User: An arginine in one of my target's helices faces an aspartate on my 79-residue minibinder. The target is the small oxygenase component of salicylate 5-hydroxylase from Pseudomonadota.

Target: MTTYRIDVEVRFEIEDLYAEYADVLDTEELERWPKLFVADAFYDVIPRENYERDMPLAIMRCESRAMMQDRVRAIRETLMFEPRFLRHLISSIRITANGSDEFDVTANYAVLETLSDEMTKVLNAGRYVDKLVREDGKLRFKQKRCVYDSSVVPNSLVYPI

Starting binder: MRKDKIALDRIKESKDGFKFYSLRGEYEENEDGTYDVDIKIFAIDKDGEYIKEEFSFIAKSPEDIVERSFKIFDDFINS

Folding the sequences together gives this model.
């Protein structure tokens, strides 16, 4: 039996997870990013059209925490690029409980990018379509799908959204 | 007809003097429901990216794009 009614404490816990997610990426503490997920989690960054057509074609896809760890190492090994500041804005969090320890969550996101001596620009915007599970008393992502609105191909290096 | 420039993406660690290999793919949907697919395998180290292989093929479905592209990549990694 699924319901939108959840304890306020669980709601705050979910909101804290999204706040931590944004902080991890915005401060570039990338080694913490895979730790927000369970070992067999699924993560992708997928164009809205492909998501709506149920096509498995994504611009970033990790089928496990181990693949996410590989991506973090790859980013670290190739960090020869111009510094930038990122800002994740996450809002409109909607939660559906699927039993006591599983939650379907959707949220809006916008990622702002600021390069040195340039005005802040919107890098990416869309929706998170996520599944959360409780693992050892702590909420973690089982699935995170970053469904982005733009069909324009992003830059050469895709940082986690 | 819509033109989709969706990158397929996979990264795997390597032990052959490069740090990582990555797969990036693009496709375009044809009117007959098939897909023209172009994939590239890059070698990545601290100095940058280098194209190691390029492949083109016609796929029958989005699932076929993923399956064939990942098989090509995995075979390359294990070669």
């Amino acid at each position: 039996m699924t319901t939108y009614r959840i304890d306020v404490e669980v709601r705050f816990e979910i909101e804290d997870l999204y706040a931590e997610y944004a902080d991890v990426l915005d401060t570039e503490e990338l080694e913490r990013w895979p730790k927000l997920f369970v070992a067999d989690a699924f993560y992708d960054v997928i164009p809205r059209e492909n998501y709506e057509r149920d096509m498995p074609l994504a611009i970033m896809r990790c089928e496990s925490r181990a693949m996410m760890q590989d991506r973090v190492r790859a980013i670290r090994e190739t960090l020869m690029f111009e510094p930038r500041f990122l800002r994740h804005l996450i809002s409109s969090i909607r939660i559906t409980a699927n039993g006591s320890d599983e939650f379907d969550v959707t949220a809006n996101y916008a990622v702002l990018e600021t390069l040195s001596d340039e005005m802040t620009k919107v890098l990416n915007a869309g929706r998170y379509v996520d599944k959360l599970v409780r693992e050892d008393g702590k909420l973690r992502f089982k699935q995170k799908r970053c469904v982005y609105d733009s069909s324009v191909v992003p830059n050469s290096l895709v940082y986690p959204i | 007809m819509r033109k989709d420039k969706i990158a397929l993406d996979r990264i795997k660690e390597s032990k052959d003097g490069f740090k990582f290999y990555s797969l990036r793919g693009e496709y375009e949907e044809n009117e007959d429901g098939t897909y023209d697919v172009d994939i590239k395998i890059f070698a990545i180290d601290k100095d940058g990216e280098y194209i190691k292989e390029e492949f083109s093929f016609i796929a029958k479905s989005p699932e076929d794009i993923v399956e064939r592209s990942f098989k090509i990549f995995d075979d390359f990694i294990n070669s």

How do they meet?

Advisor: All structures and binding effects here are computed, not measured. That arginine, target R71, forms a salt bridge with binder D9. Nearby, binder I11 and F20 rest against the same helical stretch, while binder Y27, P62 and V66 cover a loop at target M55, P56 and L57. Each mutant is compared with the reference, the best design so far.

User: After the swaps D4Q and F20R, does the binder attach better?

Advisor: No, it is predicted to attach less well. Binder D4, on the first strand, has no steady contact, but F20, on the second, lies against target R73, A74 and E77. Arginine there may be repelled by R73, though the mutant cannot be placed reliably enough to tell.

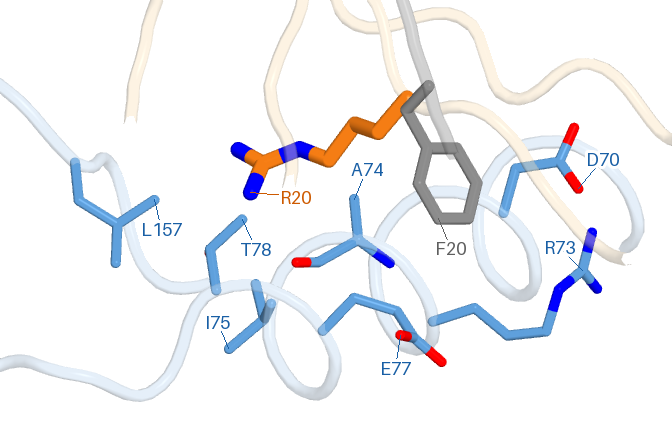
F20R overlaid on the earlier pose near target R73, A74 and E77, with the old side chain gray, the new one orange and target residues blue. Dashes in these pictures mark polar contacts in a single prediction; the text counts only contacts that most of the models share.

User: Should I expect I6M with K46R to leave binding intact, or change it?

Advisor: Predicted binding stays intact. In the first strand, methionine grazes target N50 and L57 much as isoleucine does. Binder R46, in a loop, settles against target E77, but binder K19 loses its salt bridge to that residue, so the changes may cancel.

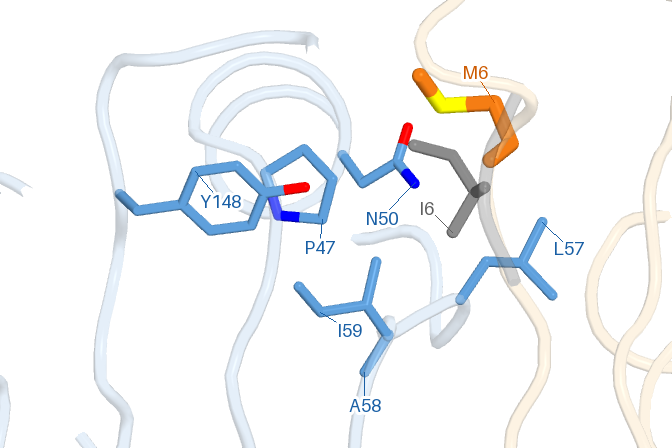
I6M near target N50, L57 and Y148.

User: Does I6W with F70E help or hurt?

Advisor: Neither, by prediction. The larger tryptophan leans on target L57, while binder position 70, in the helix, gives up a faint contact with target E63. Binder R10 and E13 lose their salt bridges, perhaps offsetting the added hydrophobic contact.

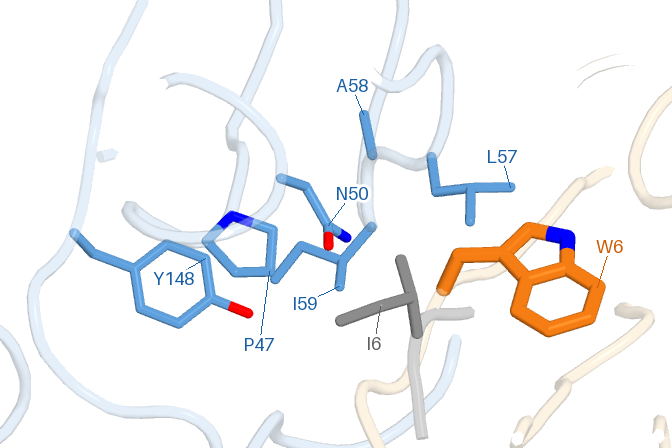
I6W near target L57, A58 and I59.

User: My colleague thinks A7K with D9A binds more poorly than the reference. Is that true?

Advisor: Yes, predicted binding is far poorer, with no dependable placement. Alanine cannot keep binder D9's salt bridge to target R71, and lysine adds bulk and charge where binder A7 skims target A58 and I59. Either could be responsible.

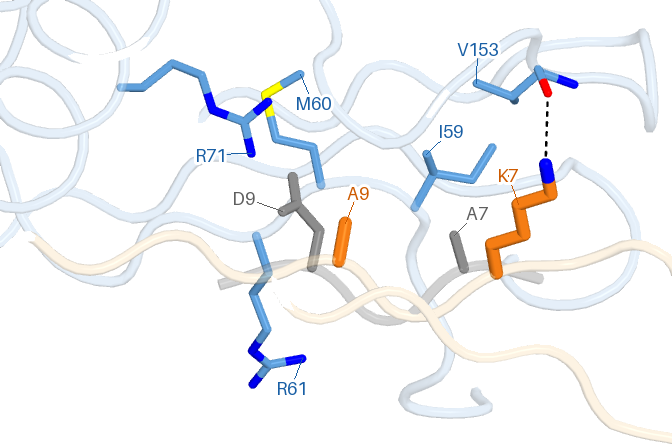
D9A and A7K near target I59, M60, R61 and R71.

User: Does it attach better with L8F, R10M and F70N?

Advisor: No, less well in the prediction, and its position becomes uncertain. Methionine removes the charge behind binder R10's salt bridge to target E63. Binder L8 only brushes target L57 and A58, and F70 brushes target E63, so their part is unclear.

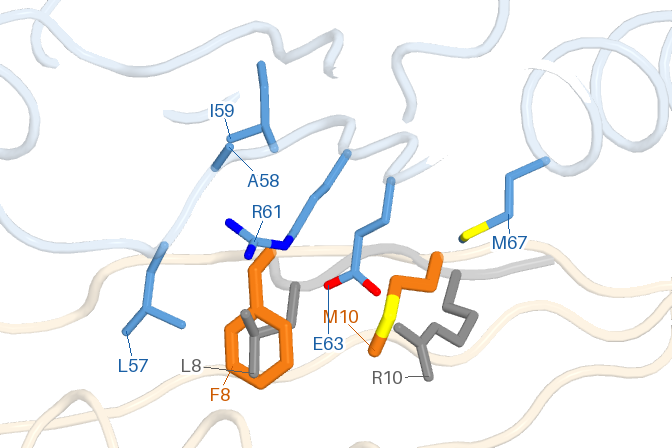
L8F and R10M near target L57, A58, R61 and E63.

User: Would D9N, E13M and F20Y change binding?

Advisor: Yes, for the worse, as modelled. The first two neutralize the binder acids that pair with target R71 and R73, and tyrosine adds a hydroxyl to the ring beside target A74. Lost charge pairing is a plausible cause, but no trustworthy pose emerges to confirm it.

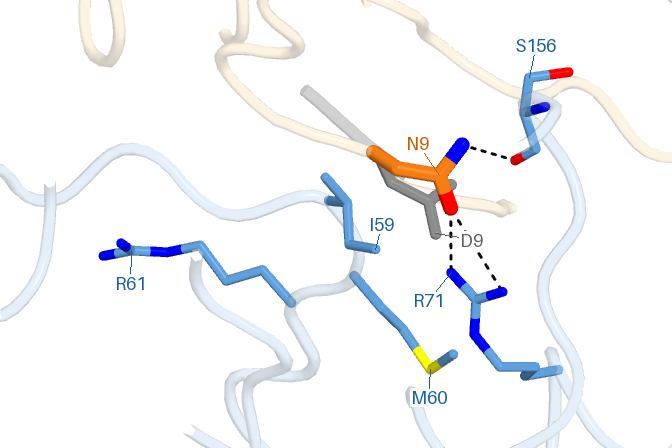
D9N near target M60, R61 and R71.

User: Do I6T and V66L help or hurt?

Advisor: They are predicted to hurt badly, leaving the pose unresolved. Binder position 6 tolerates methionine and tryptophan, so perhaps threonine is too small and polar. Alternatively, leucine may fit poorly where V66, on the binder's helix, meets target P56.

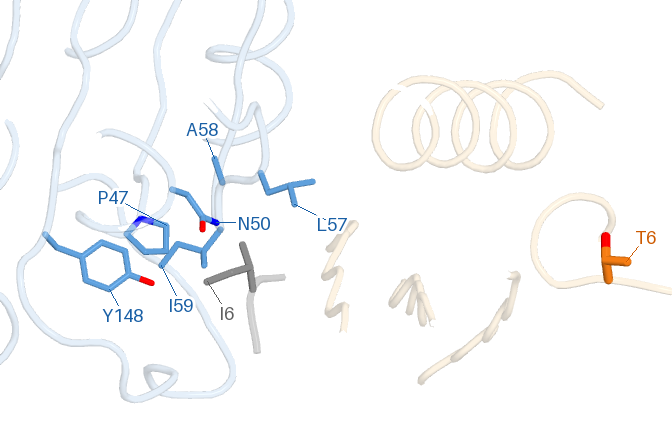
I6T overlaid on the earlier pose near target N50, L57 and I59.

User: Is my colleague right that R10Q, R24A and Y27L weaken binding?

Advisor: Yes, the predicted loss is large. Binder Y27, on the second strand, hydrogen-bonds to target N50 and covers M55 and L57; leucine has neither its hydroxyl nor its ring. Binder R10's salt bridge and R24's light touch on target S156 are also at stake, and without a reliable pose the causes stay tangled.

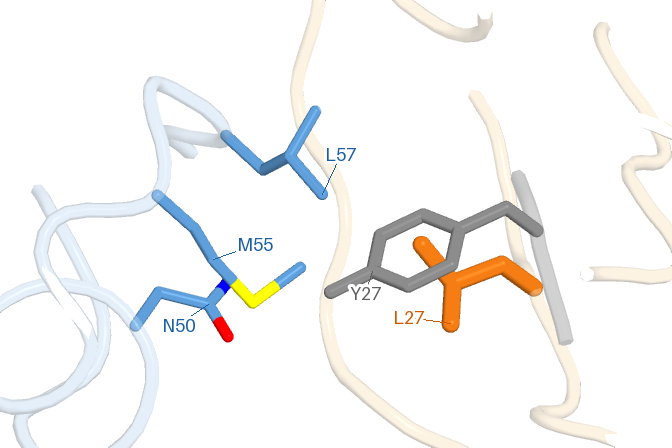
Y27L near target N50, M55 and L57.

User: Is attachment better after F20K and P62F?

Advisor: No, it is expected to be much worse, with no clear placement. Lysine, like arginine earlier, replaces the binder's ring with a positive charge near target R73. Phenylalanine may also be too bulky where binder P62 nestles against target M55, P56 and L57.

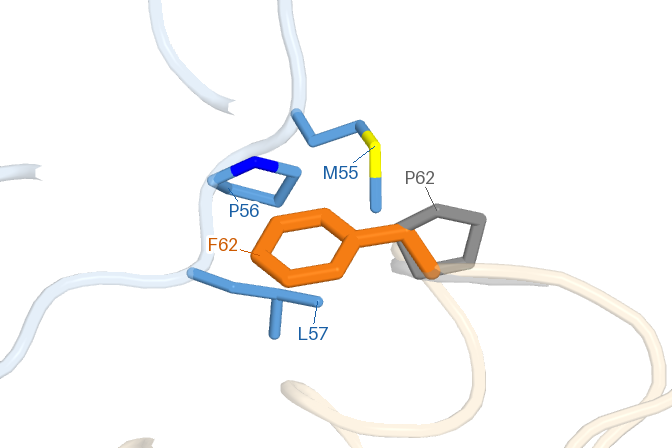
P62F overlaid on the earlier pose near target M55, P56 and L57.

User: Do L8I and E63I leave binding intact?

Advisor: No, they change it for the worse in the model, and the pose is doubtful. Binder L8 has only glancing contacts, and binder E63, in the helix, rests on target P56. These modest contacts do not explain the decline.

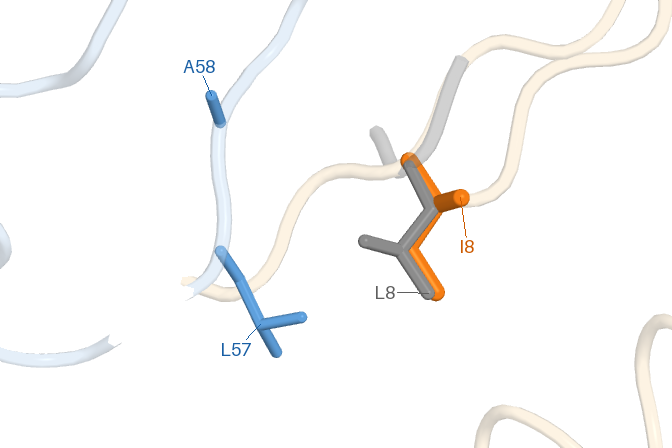
L8I near target L57 and A58.

User: Do D4Y, K5Q and L8D help or hurt?

Advisor: They help greatly, by prediction, and this mutant becomes the reference. Binder positions 4 and 5 go from no steady contact to a close fit. Y4 lies against target E49, while Q5 fits against target P47 and S151 and hydrogen-bonds to N50, Y148 and the backbone of S150 and S151. Glutamine's amide can both donate and accept hydrogen bonds, which probably suits this polar pocket.

Binder D8 replaces a lightly touching leucine with a salt bridge to target R61. The pose shifts too: binder F20 reaches target I75, and binder R10 and E13 lose their salt bridges. No single swap can take the credit.

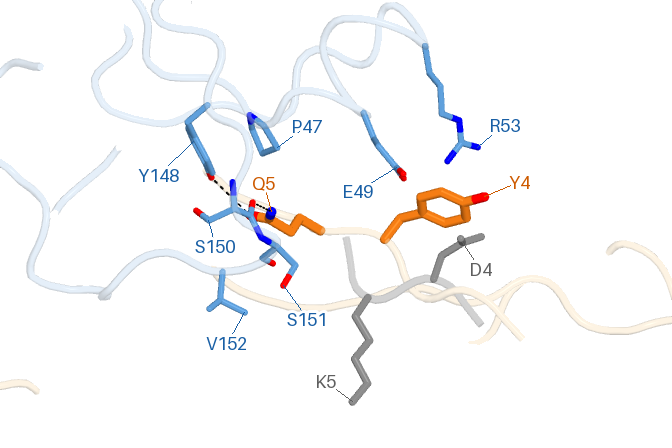
K5Q and D4Y near target P47, E49, Y148 and S151, with the old binder overlaid on the new pose.

User: My colleague expects I51E with S69T to bind more poorly. Is that so?

Advisor: No, it is predicted to bind more strongly, and becomes the reference, carrying both swaps forward. Neither position, on the binder's fourth strand and helix, has steady target contact before or after. Elsewhere, binder A7 gains contact with target I59, and D8 pairs backbone to backbone with target A58, while K19 loses its salt bridge. Any effect is presumably indirect.

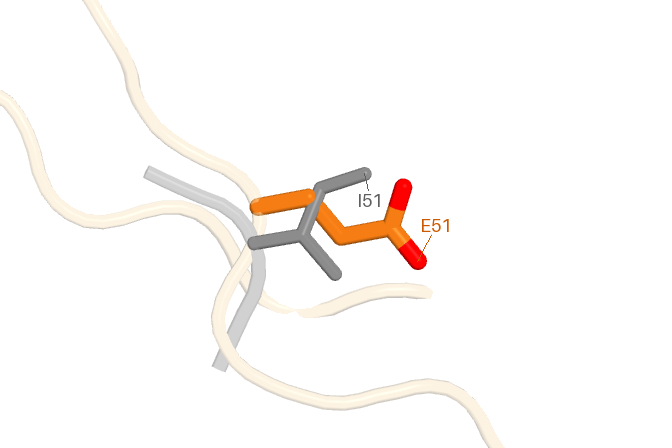
I51E, with no target residue close enough to be drawn.

User: With F18M and S22G, does it attach better?

Advisor: No, far less well in the prediction. In the reference, binder F18 covers target R73, A74 and E77, and S22 touches target N155. Neither replacement holds a contact, and binder Q5 loses its hydrogen bond to target Y148. The flat ring may suit that helix surface better than methionine, and glycine may loosen the second strand.

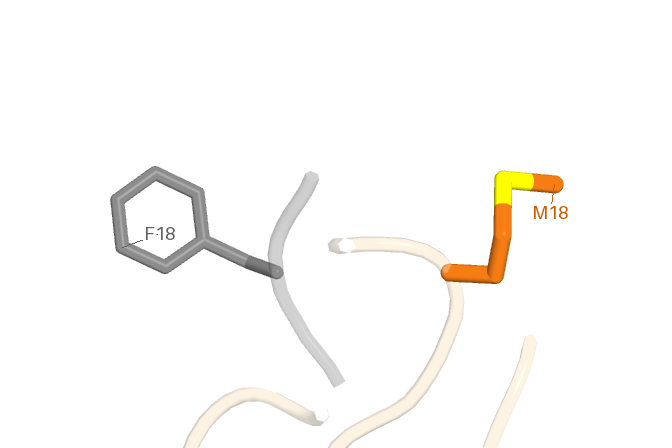
F18M, with the old binder overlaid on the new pose and no target residue close enough to be drawn.

User: Should I expect E13K and F70V to change binding?

Advisor: Yes, the predicted change is for the worse. Binder E13 pairs with target R73 again in the reference, and lysine puts like charges together. Binder F70 now rests on target P56 and L57, a contact the shorter valine loses. Binder D8's backbone bond to target A58 also goes.

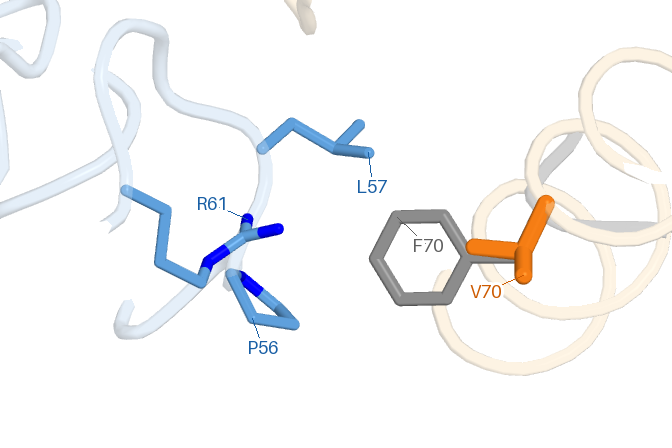
F70V near target P56, L57 and R61.

User: And E13K, E53D and F70V together: help or hurt?

Advisor: Neither; predicted binding is about that of the reference. The salt bridge and ring contact vanish again, though binder K13 no longer sits close to target R73. The only added swap, on the binder's fourth strand, makes no steady contact either way. Contacts do not clearly explain the recovery, but neither E13 nor F70 looks indispensable.

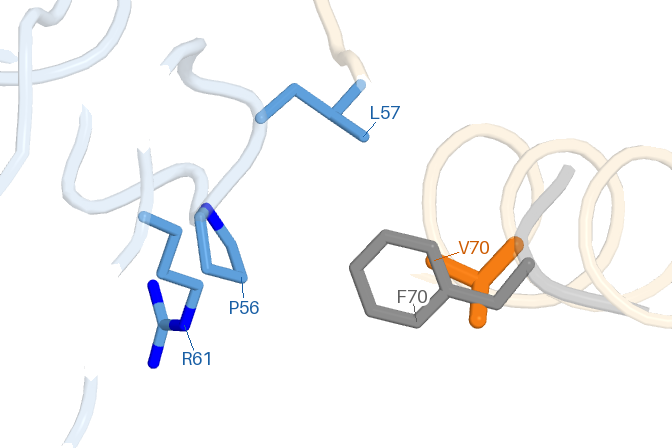
F70V beside target P56, L57 and R61.

User: Is my colleague right that E13K with R68Q binds more poorly?

Advisor: Yes, according to the prediction. Binder K13 again sits near target R73, and binder D9 loses its hold on target M60 and the R61 backbone. Position 68, in the binder's helix, has no steady contact before or after. Repulsion would fit all the K13 mutants, since predicted binding drops only when lysine stays near that arginine.

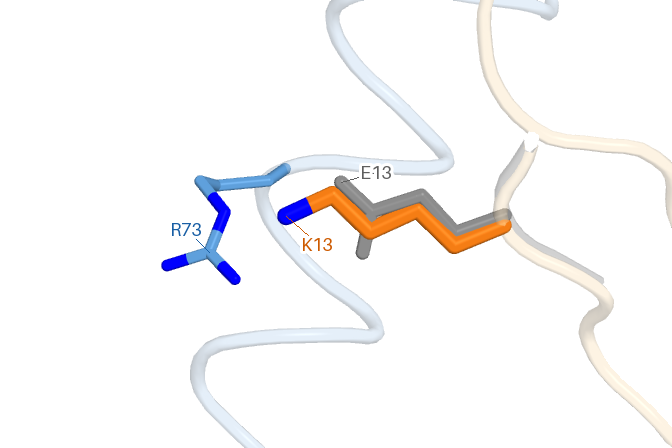
E13K near target R73.

User: Do R24E, E49K and F70L make it attach better?

Advisor: No, predicted attachment is much weaker. In the reference, binder R24 lies along target I59, V153 and N155, hydrogen-bonding to the last two, while binder E49 bonds to the backbone of target N155 and S156. After the charge reversals, only a faint touch from K49 remains, and binder L70 loses the target loop. The pose shifts, pulling binder Q5 from target P47 and N50. Losing the hydrogen bonds around N155 probably contributes.

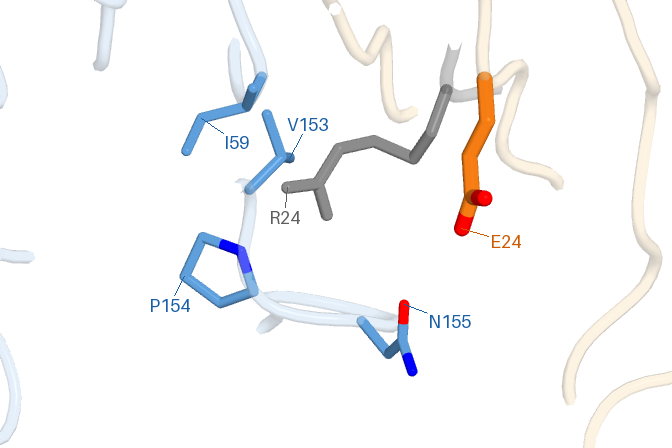
R24E near target I59, V153 and N155.

User: Would K3Q, D9L and E13N leave binding intact?

Advisor: No, they are predicted to weaken it sharply, and the binder adopts a different pose. Leucine cannot reproduce binder D9's salt bridge to target R71 or hydrogen bond to the R61 backbone, and touches target A74 instead. Binder N13 loses target R73, and Q3 loses a faint contact with target E49. Since E13 can be spared, D9L is the likelier cause, though it is not isolated.

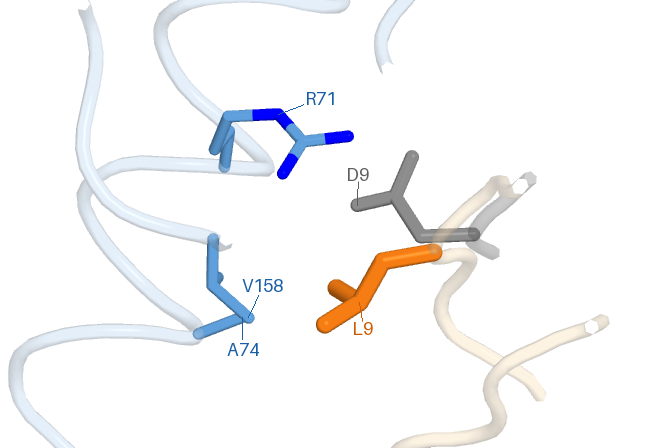
D9L near target R71, A74 and V158, with the old binder overlaid on the new pose.

User: Do D9N, Y27H and P62S help or hurt?

Advisor: They hurt greatly in the model. Binder N9 hydrogen-bonds to target R71 and the I59 backbone, but lacks the charge for a salt bridge. Binder H27 keeps target M55 yet loses tyrosine's hydrogen bond and contact with R53, and binder S62 only grazes M55. Weakening both regions together may explain the drop.

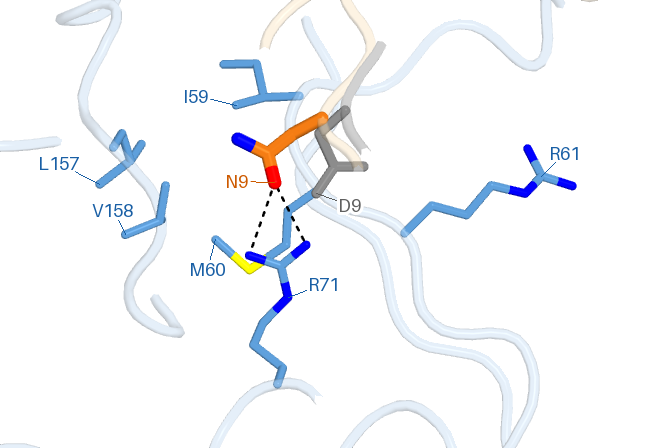
D9N near target I59, M60, R61 and R71.

User: Which design is best overall, and what does this target want?

Advisor: The best carries D4Y, K5Q, L8D, I51E and S69T. Its predicted binding is far better than the start's, and its interface is modelled with confidence.

Final binder: MRKYQIADDRIKESKDGFKFYSLRGEYEENEDGTYDVDIKIFAIDKDGEYEKEEFSFIAKSPEDIVERTFKIFDDFINS

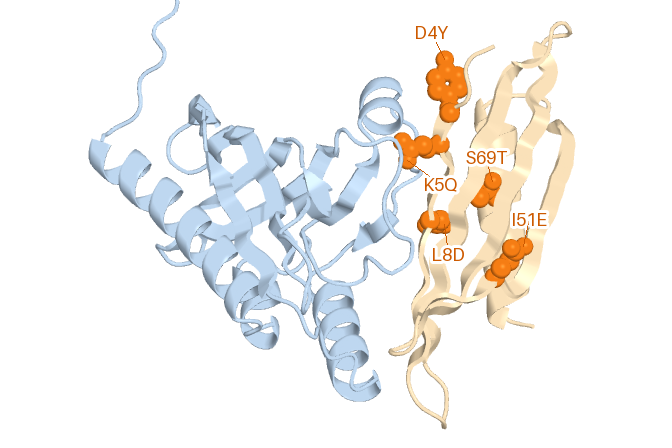
The final complex, with the target pale blue, the binder pale orange and side chains that differ from the start as orange spheres.

The predictions favor a first strand that pairs with the target backbone at A58 and offers acids to its arginines: binder D8 to R61, D9 to R71 and, less critically, E13 to R73. They also favor tyrosine at binder position 4, against target E49 and R53, and glutamine at 5, hydrogen-bonding to target N50 and Y148.

Aromatic rings at binder 18 and 20 suit the surface around target A74. Binder Y27, P62, V66 and the more dispensable F70 cover the target's M55 to L57 loop, while binder R24 and E49 supply hydrogen bonds around target N155.

The predictions argue against removing binder D9's charge, placing positive charge close to target R73, reversing the charges at binder 24 and 49, or replacing F18, F20, Y27 or P62. Every mutant combines several swaps, so these preferences are inferred from groups of changes.